Nanobody against a DNA repair protein: what each substitution does at the interface

The surface the binder covers on this alphaproteobacterial DNA repair protein has a greasy middle and a charged rim. One target helix runs along it from Q16 to R28, placing E17 at one end, I24 in the middle and R28 at the other end. Beside it are strand residues I86, D122, L124, F126 and A130 to S133, with a short helical stretch at A136 and G137. R97 and K129 add positive charge from loops. The binder is a nanobody, and its three CDR loops do most of the touching. Numbering simply counts along each chain, not by an antibody scheme.

Everything here, poses and outcomes alike, comes from computation rather than the bench, so any of it could be wrong.

Target sequence: MLTQIRSLPREPVMTQEQRTSAMIAYLRSVVLAPPATHERGHAIFVDANSAWLGDTPFGLGSMSALSGRMRALLGEALRHDAVGIILAHSHPSGQCRPSACDIAATRRLSEVARALDIALIDHLIFTAKAVYSMRAGGLL
Starting nanobody: QVQLQESGGGLVQPGGSLRLSCAASGTDFHVITMGWYRQAPGKERELVASITIWGSTNYAESVEGRFTISRDNVKNTLYLQMNSLKPEDTAMYYCRDIIFDSWGQGTQVTVSS

Predicted starting complex, target first:
């Protein structure tokens, strides 16, 4: 969706800020897509210039099942040669602050990704009217 | 939902400096991509500078090298340092949450010889 890989020679090159803002808007649209009755999660893979490499649905789920989900996500990241992951999910409740489980699972994913030289850049939590950044909140 | 309040505008001589601030208030949230826009009388509102929560910036060509956008994520505050001001920088300056399309009320900057 946001890839510039196949841009025609006359199309303007997006700045890093423009690419980043477009990726954030995309994540918002995906995780808040109807129906908004349950949490929906998504991940974007990026290169060293924050350029889009790919994306995938992804939910943290319970801590007991986390290792399998991380294995799949990080396998996909390695296939893309990603150096970074941007993660997002929605809270249907309308509160964008992460739960204790969100925090623990995110930190575990960040730790494992770092061992593979992949940065978990951020985990964004969206509601219809607001967003919380785990990195800006000091939770990563 | 997010309330944005600009401050720091005023009257300044050409070549002078001003620092604009935009405070975002509300509960338990962050503003992910913020921008400063300006509107001169009779003109369309234009982007001056923007910054993501991760620090990536973009500047209008007319202000690059003279203006610096920054943010304080702890305070949820956006700044615009404006140096080497010119009369053509005279405008009402607005802060915007770009993702949720929320705008402040604006602060007037007037550069007059």
């Amino acid at each position: 969706m946001l890839t510039q890989i196949r841009s025609l020679p006359r199309e303007p090159v997006m700045t890093q800020e423009q690419r980043t803002s477009a990726m954030i808007a995309y994540l918002r649209s995906v995780v808040l897509a109807p129906p908004a009755t349950h949490e929906r999660g998504h991940a974007i893979f990026v290169d060293a210039n924050s350029a889009w490499l790919g994306d995938t649905p992804f939910g943290l789920g319970s801590m007991s099942a986390l290792s399998g989900r991380m294995r799949a996500l990080l396998g996909e990241a390695l296939r893309h040669d990603a150096v970074g992951i941007i993660l997002a999910h929605s809270h249907p409740s309308g509160q964008c602050r992460p739960s204790a489980c969100d925090i623990a699972a995110t930190r575990r994913l960040s730790e494992v990704a770092r061992a593979l030289d992949i940065a978990l850049i951020d985990h964004l939590i969206f509601t219809a009217k607001a967003v919380y950044s785990m990195r800006a909140g000091g939770l990563l | 939902q997010v309330q944005l309040q600009e401050s720091g505008g005023g009257l300044v001589q050409p070549g002078g400096s001003l620092r604009l601030s935009c405070a975002a208030s509300g509960t338990d949230f962050h503003v992910i991509t913020m921008g400063w826009y300006r509107q001169a009388p009779g003109k369309e509102r234009e982007l001056v500078a923007s910054i993501t929560i991760w620090g990536s910036t973009n500047y209008a060509e007319s202000v690059e090298g003279r203006f610096t956008i920054s943010r304080d994520n702890v305070k949820n505050t956006l700044y615009l340092q404006m140096n080497s001001l010119k009369p053509e920088d005279t405008a009402m300056y607005y802060c915007r949450d770009i993702i949720f399309d929320s705008w402040g009320q604006g602060t007037q900057v007037t550069v007059s010889s």

The first mutant swaps F to H at position 100, in CDR3. The binder's F100 lies against the target's R28, K129, A130 and V131. Modeling suggests that, upon this substitution, the binder about retains its affinity for the target, so F100 stays in the best design so far. H100 keeps only a light touch on K129. Histidine is still aromatic, but the contacts don't explain why losing so many of them costs so little.

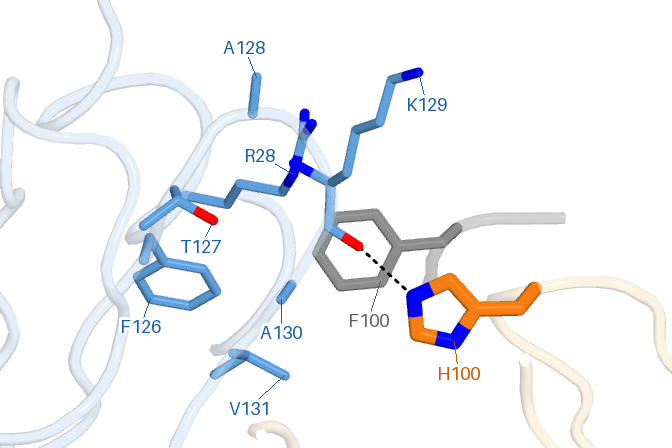
F to H at position 100, with the old side chain gray, the new one orange and target residues including R28, K129, A130 and V131 blue. Each close-up shows one of several predicted models, with close polar atoms joined by dashes; some don't hold up in repeat predictions, and the text doesn't count them.

Next is T to N at position 33, in CDR1, where the binder's T33 hydrogen-bonds to the target's S21. With N33 installed, the binder is predicted to prove roughly equivalent, and T33 stays. N33 keeps the hydrogen bond to S21 and rests against it too. One polar side chain replaces another, which probably explains the small effect.

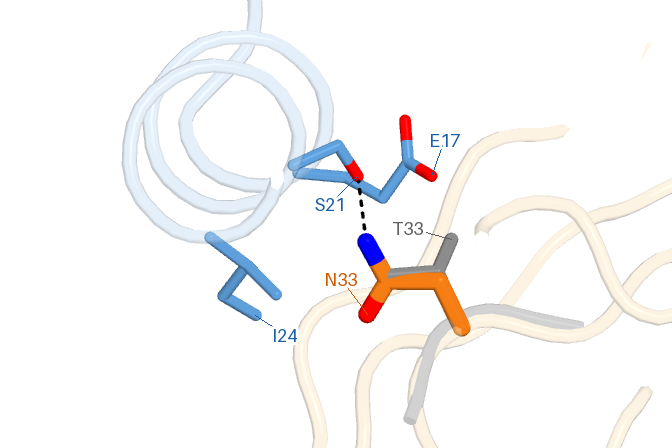
T to N at position 33, beside target residues E17, S21 and I24.

Now W to S at position 54, in CDR2. The binder's W54 sits over T20, I24, I86, I121 and D122 of the target, and also hydrogen-bonds to D122. Following this substitution, the binder is predicted to bind the target far less tightly, so W54 stays. The model no longer settles on a reliable placement for the complex. Serine is far too small to cover that greasy patch, which is the likely reason.

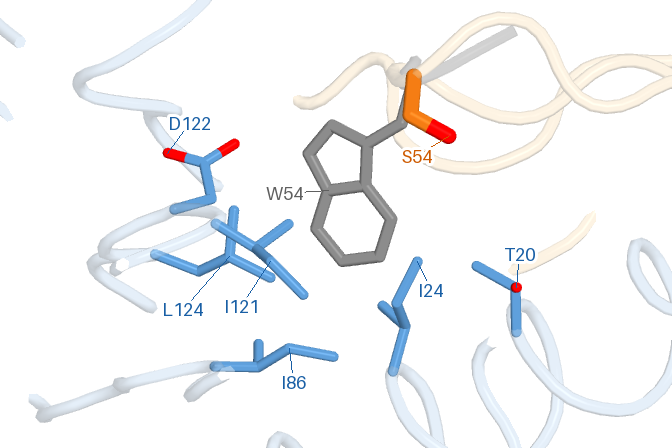
W to S at position 54, laid onto the earlier design's pose, with target residues T20, I24, I86, I121, D122 and L124.

Back in CDR1, this mutant changes F to S at position 29. The binder's F29 only grazes the target's C96, A130 and V131. Honestly, the F29S mutant looks like a large improvement in predicted binding, and S29 becomes part of the best design so far. Yet S29 grazes the same three residues just as lightly, so the contacts don't explain the gain.

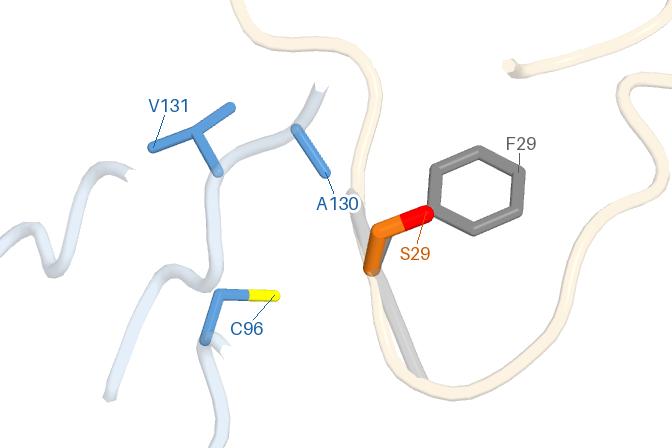
F to S at position 29, near target residues C96, A130 and V131.

A double mutant follows: H to V at position 30 and F to A at position 100. The binder's H30 shares a backbone-to-backbone hydrogen bond with V131, its side chain hydrogen-bonds to the backbone of S133, and it lies against Y132, S133 and A136. F100 has the contacts described above. The verdict on the pair is reduced predicted binding, so neither substitution is kept. V30 holds the backbone bond and touches V131 and S133, but A100 has no steady contact. S29 gains a hydrogen bond to the backbone of V131 and packs against A130, which evidently doesn't compensate. Valine can't replace histidine's side-chain hydrogen bond and alanine has no ring, but the pair can't say which loss matters more.

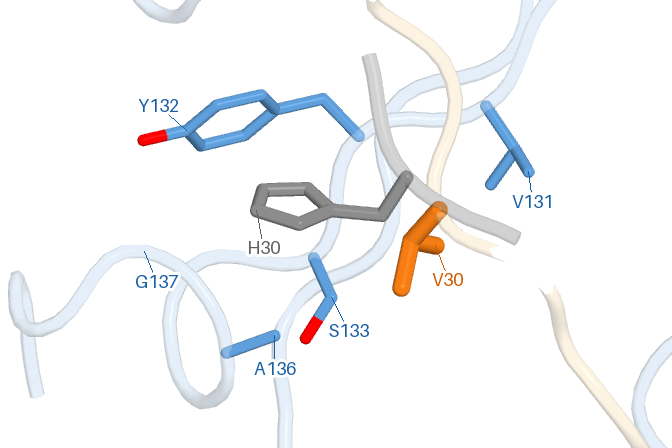
H to V at position 30, from the double mutant with F100A, with target residues V131, Y132, S133, A136 and G137.

The same H to V at position 30 also comes paired with F to E at position 100, replacing the same two sets of contacts. Modeling suggests that, upon this double substitution, the binder loses affinity for the target, and the best design so far is unchanged. V30 keeps its backbone bond to V131 and touches S133, S29 makes the same gains as before, and I99 lets go of I24. E100 finds no steady contact, even with the positive R28 and K129 nearby. Charge alone doesn't seem to stand in for the ring, though H30V may share the blame.

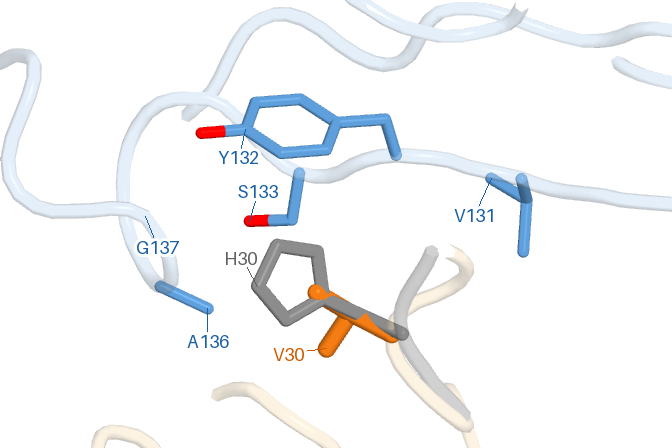
H to V at position 30, from the double mutant with F100E, with target residues V131, Y132, S133, A136 and G137.

Position 33 again, this time T to I. T33 still has its hydrogen bond to the target's S21. With I33 installed, the binder is predicted to prove superior, and I33 joins the best design so far. The hydrogen bond goes, but I33 packs against T20, S21 and I24. The likely reason is that a greasy side chain suits a spot next to I24.

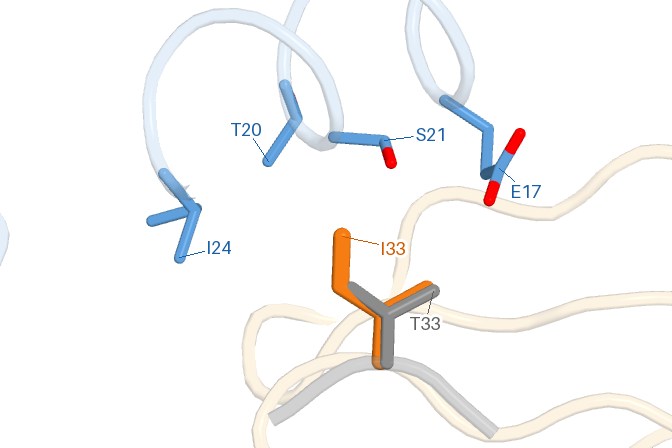
T to I at position 33, beside target residues E17, T20, S21 and I24.

This mutant combines S to R at position 56 with F to G at position 100. In CDR2, the binder's S56 touches the target's Q16, while F100 still covers R28, K129, A130 and V131. Following these substitutions, the binder is predicted to bind the target less tightly, and both are dropped. R56 still touches Q16, and G100 makes no steady contact. S29 picks up A130, but D28 loses its packing on R97, and S50 loses both its hydrogen bond to E17 and its packing there. Glycine has no side chain to fill the phenylalanine's place, a plausible cause, though the pair doesn't isolate it.

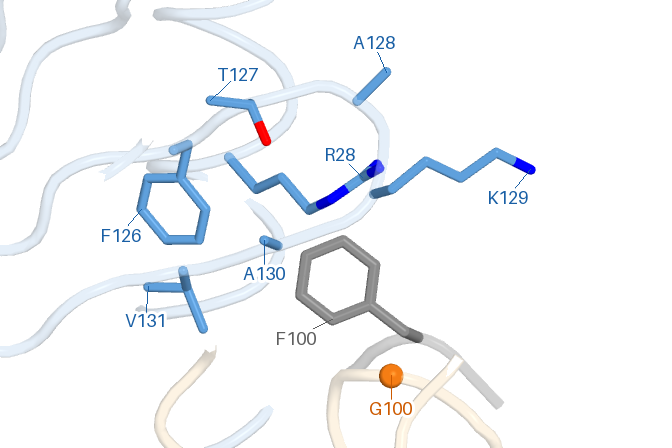
F to G at position 100, from the double mutant with S56R, with target residues including R28, K129, A130 and V131.

Another pair: I to L at position 32 and S to P at position 50. The binder's I32 packs against the target's I24 and V131, while S50 hydrogen-bonds to E17 and rests on it. Honestly, the I32L and S50P mutant looks like an improvement in predicted binding, and both substitutions are carried forward. L32 now reaches I24, L124, F126 and V131. P50 keeps touching E17 without the hydrogen bond. W54 adds L124 and I99 adds A25 and R28, while T52 loses its packing on E17 and T20. The wider greasy contact at position 32 is a likely contributor, but proline's share is unknown.

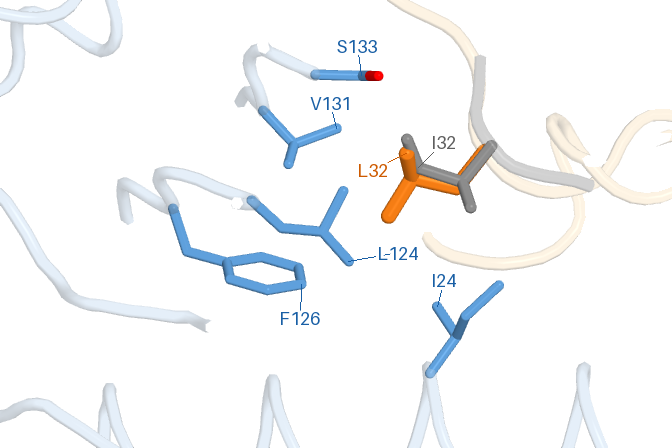
I to L at position 32, from the double mutant with S50P, with target residues I24, L124, F126, V131 and S133.

At position 28 the substitution is D to K. The binder's D28 packs against the target's R97 and forms a salt bridge with it. The verdict on D28K is greatly reduced predicted binding, and D28 stays. K28 puts a positive charge close to the positive R97, so repulsion replaces attraction, probably the main problem. I99 also loses its contacts with A25 and R28, while S29 gains A130 and T52 gains T20.

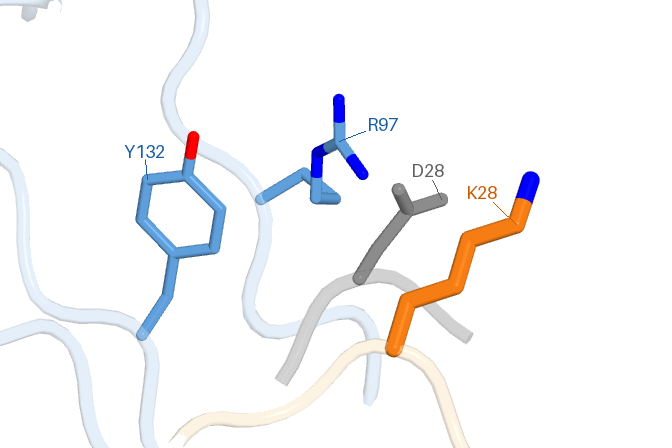
D to K at position 28, beside target residues R97 and Y132.

The next mutant takes H to F at position 30 and I to Y at position 53. H30 has the hydrogen bonds to V131 and S133 described earlier, and the binder's I53 packs against the target's A136. Modeling suggests that, upon this double substitution, the binder loses a great deal of affinity for the target, so H30 and I53 stay. F30 keeps the backbone bond to V131 and spreads over Y132, S133, A136 and G137, but loses the side-chain bond to S133. Y53 gains a hydrogen bond to the backbone of A136. Meanwhile W54 loses its hydrogen bond to D122 and its contact with L124, and L32 loses F126. The larger side chains may disturb their neighbors, but which one is responsible isn't clear.

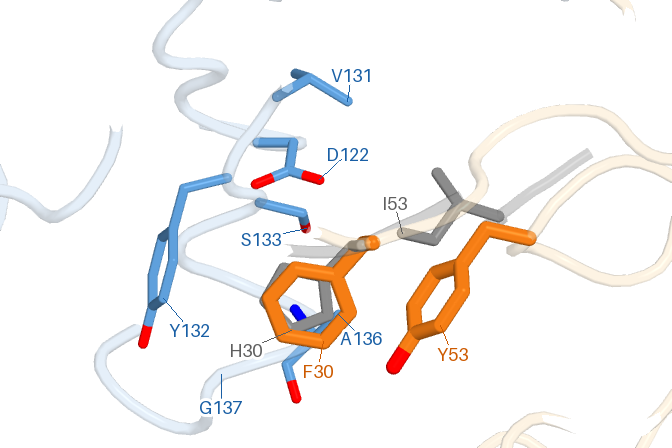
H to F at position 30 and I to Y at position 53, with target residues D122, V131, Y132, S133, A136 and G137.

Here T to A at position 52 is combined with N to R at position 58. The binder's T52 lightly touches E17, T20 and S21 of the target, and N58 rests on E17. With both installed, the binder is predicted to prove far inferior, and the best design so far stands. R58 forms a salt bridge with E17 and also reaches Q18, A52 packs against T20, and I99 loses A25. On paper the arginine's charge fits, so the contacts don't explain the size of the drop.

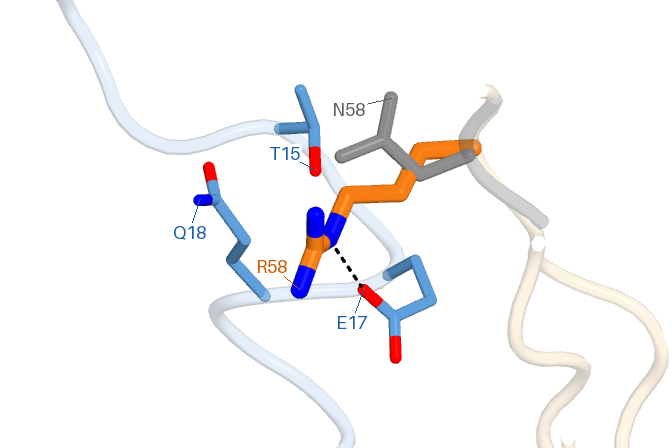
N to R at position 58, from the double mutant with T52A, with target residues T15, E17 and Q18.

F to T at position 100 tests the CDR3 ring by itself, with F100 lying on R28, K129, A130 and V131 as before. Following this substitution, the binder is predicted to bind the target far less tightly, and F100 stays. T100 makes no steady contact, I99 loses its packing and backbone hydrogen bond to R28, and S56 loses Q16. Threonine is small and has no ring, which likely leaves this edge uncovered.

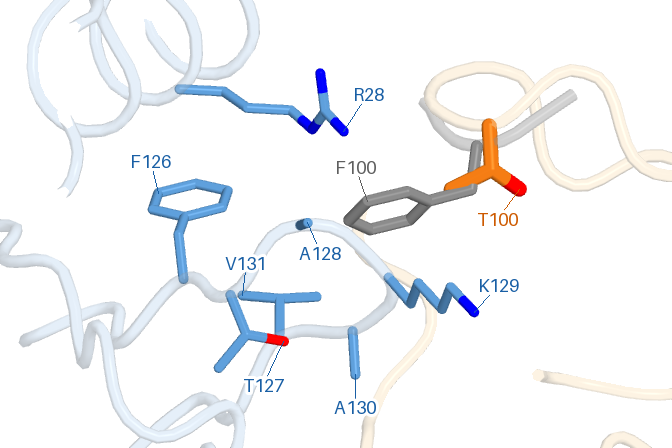
F to T at position 100, with target residues including R28, K129, A130 and V131.

At position 29 the swap is now S to V. The binder's S29 only grazes C96, A130 and V131. Honestly, the S29V mutant looks like a large step backward in predicted binding, and S29 stays. V29 actually packs more firmly on A130, so the contacts don't explain the loss. Still, serine is predicted to beat both greasy residues tried here.

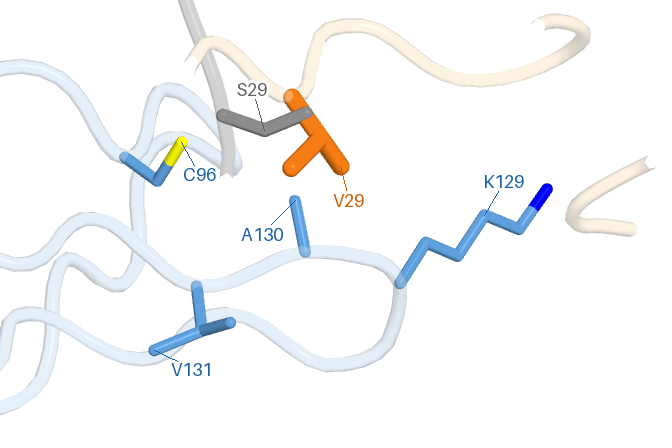
S to V at position 29, near target residues C96, K129, A130 and V131.

Then I to V at position 33, where the binder's I33 packs against the target's S21 and I24. The verdict on I33V is nearly unchanged predicted binding, and I33 stays. V33 touches S21 but not I24, and I99 loses its packing on R28. Valine is slightly smaller but just as greasy, which may be why so little changes.

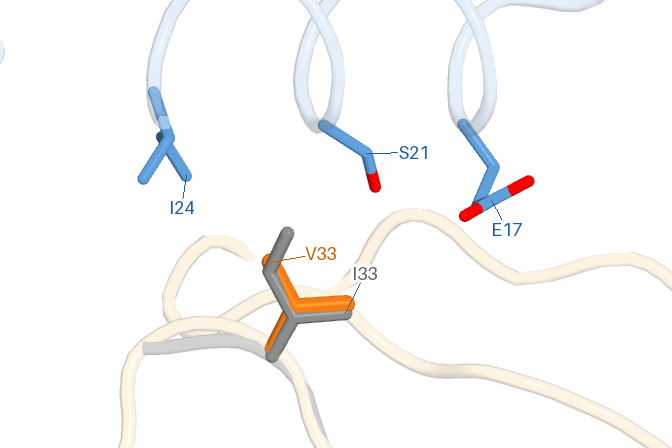
I to V at position 33, beside target residues E17, S21 and I24.

This mutant pairs N to R at position 58 with I to M at position 99. N58 rests on E17, and the binder's I99 packs against I24, A25 and R28 of the target, with a backbone hydrogen bond to R28. Modeling suggests that, upon this double substitution, the binder roughly retains its affinity for the target, so neither is adopted. R58 again forms a salt bridge with E17 and touches Q18. M99 reaches I24, R28 and F126 but loses A25 and the backbone bond, and F100 loses R28 and V131. Gains and losses may cancel, though the pair can't show that.

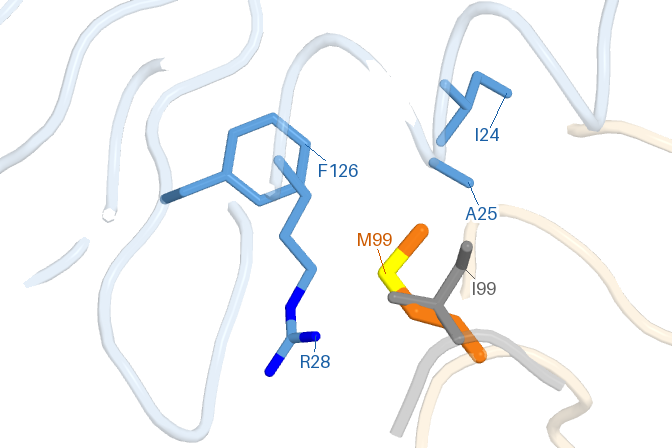
I to M at position 99, from the double mutant with N58R, with target residues I24, A25, R28 and F126.

F to L at position 100 keeps a greasy side chain but removes the ring that covers R28, K129, A130 and V131. With L100 installed, the binder is predicted to prove inferior, and F100 stays. L100 only skims R28, A128, K129 and A130, and I99 loses its contacts with R28. Greasiness alone doesn't seem to be enough here; the aromatic ring probably matters.

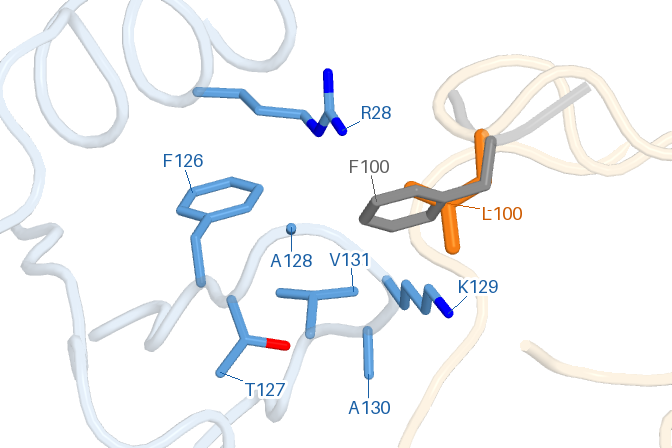
F to L at position 100, with target residues including R28, A128, K129 and A130.

I to V at position 53 trims the residue that packs on the target's A136. Following this substitution, the binder is predicted to bind the target about as tightly as the best design so far, and I53 stays. V53 lightly touches D122, S133 and A136. The two side chains are similar in size and greasiness, which likely explains the small effect.

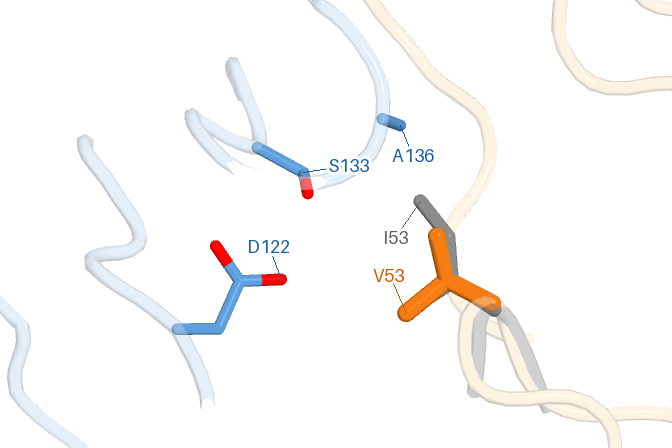
I to V at position 53, near target residues D122, S133 and A136.

That leaves the mutant with F29S, T33I, I32L and S50P as the best design overall, predicted to bind far better than the starting nanobody.

Final nanobody: QVQLQESGGGLVQPGGSLRLSCAASGTDSHVLIMGWYRQAPGKERELVAPITIWGSTNYAESVEGRFTISRDNVKNTLYLQMNSLKPEDTAMYYCRDIIFDSWGQGTQVTVSS

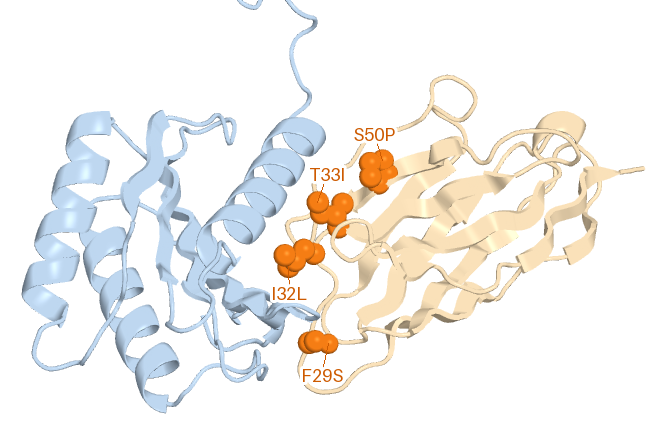
The whole final complex, target pale blue and binder pale orange, with the side chains that differ from the start as orange spheres.

So what does this target want from a binder? The predictions favor a large aromatic at position 54, where W54 covers the greasy center and bonds to D122, and a negative charge at position 28 to pair with R97. Position 100 favors phenylalanine: threonine and leucine each do worse alone, while histidine holds about even in the starting design. Position 33 favors a greasy, branched side chain beside I24, with isoleucine and valine about equal. Leucine at position 32 and proline at position 50 look good together, but their shares are unknown. Position 29 favors serine over phenylalanine or valine, for reasons the contacts don't show.

Keeping H30 looks prudent, since every mutant that changes it does worse, though always alongside another substitution. Position 53 accepts isoleucine or valine; tyrosine appears only in a failing pair. N58R does badly with T52A but breaks about even with I99M, so T52A is the likelier culprit, though unproven. Above all, the predictions advise against shrinking W54, putting positive charge near R97, or giving up the ring at position 100 for a small or merely greasy side chain.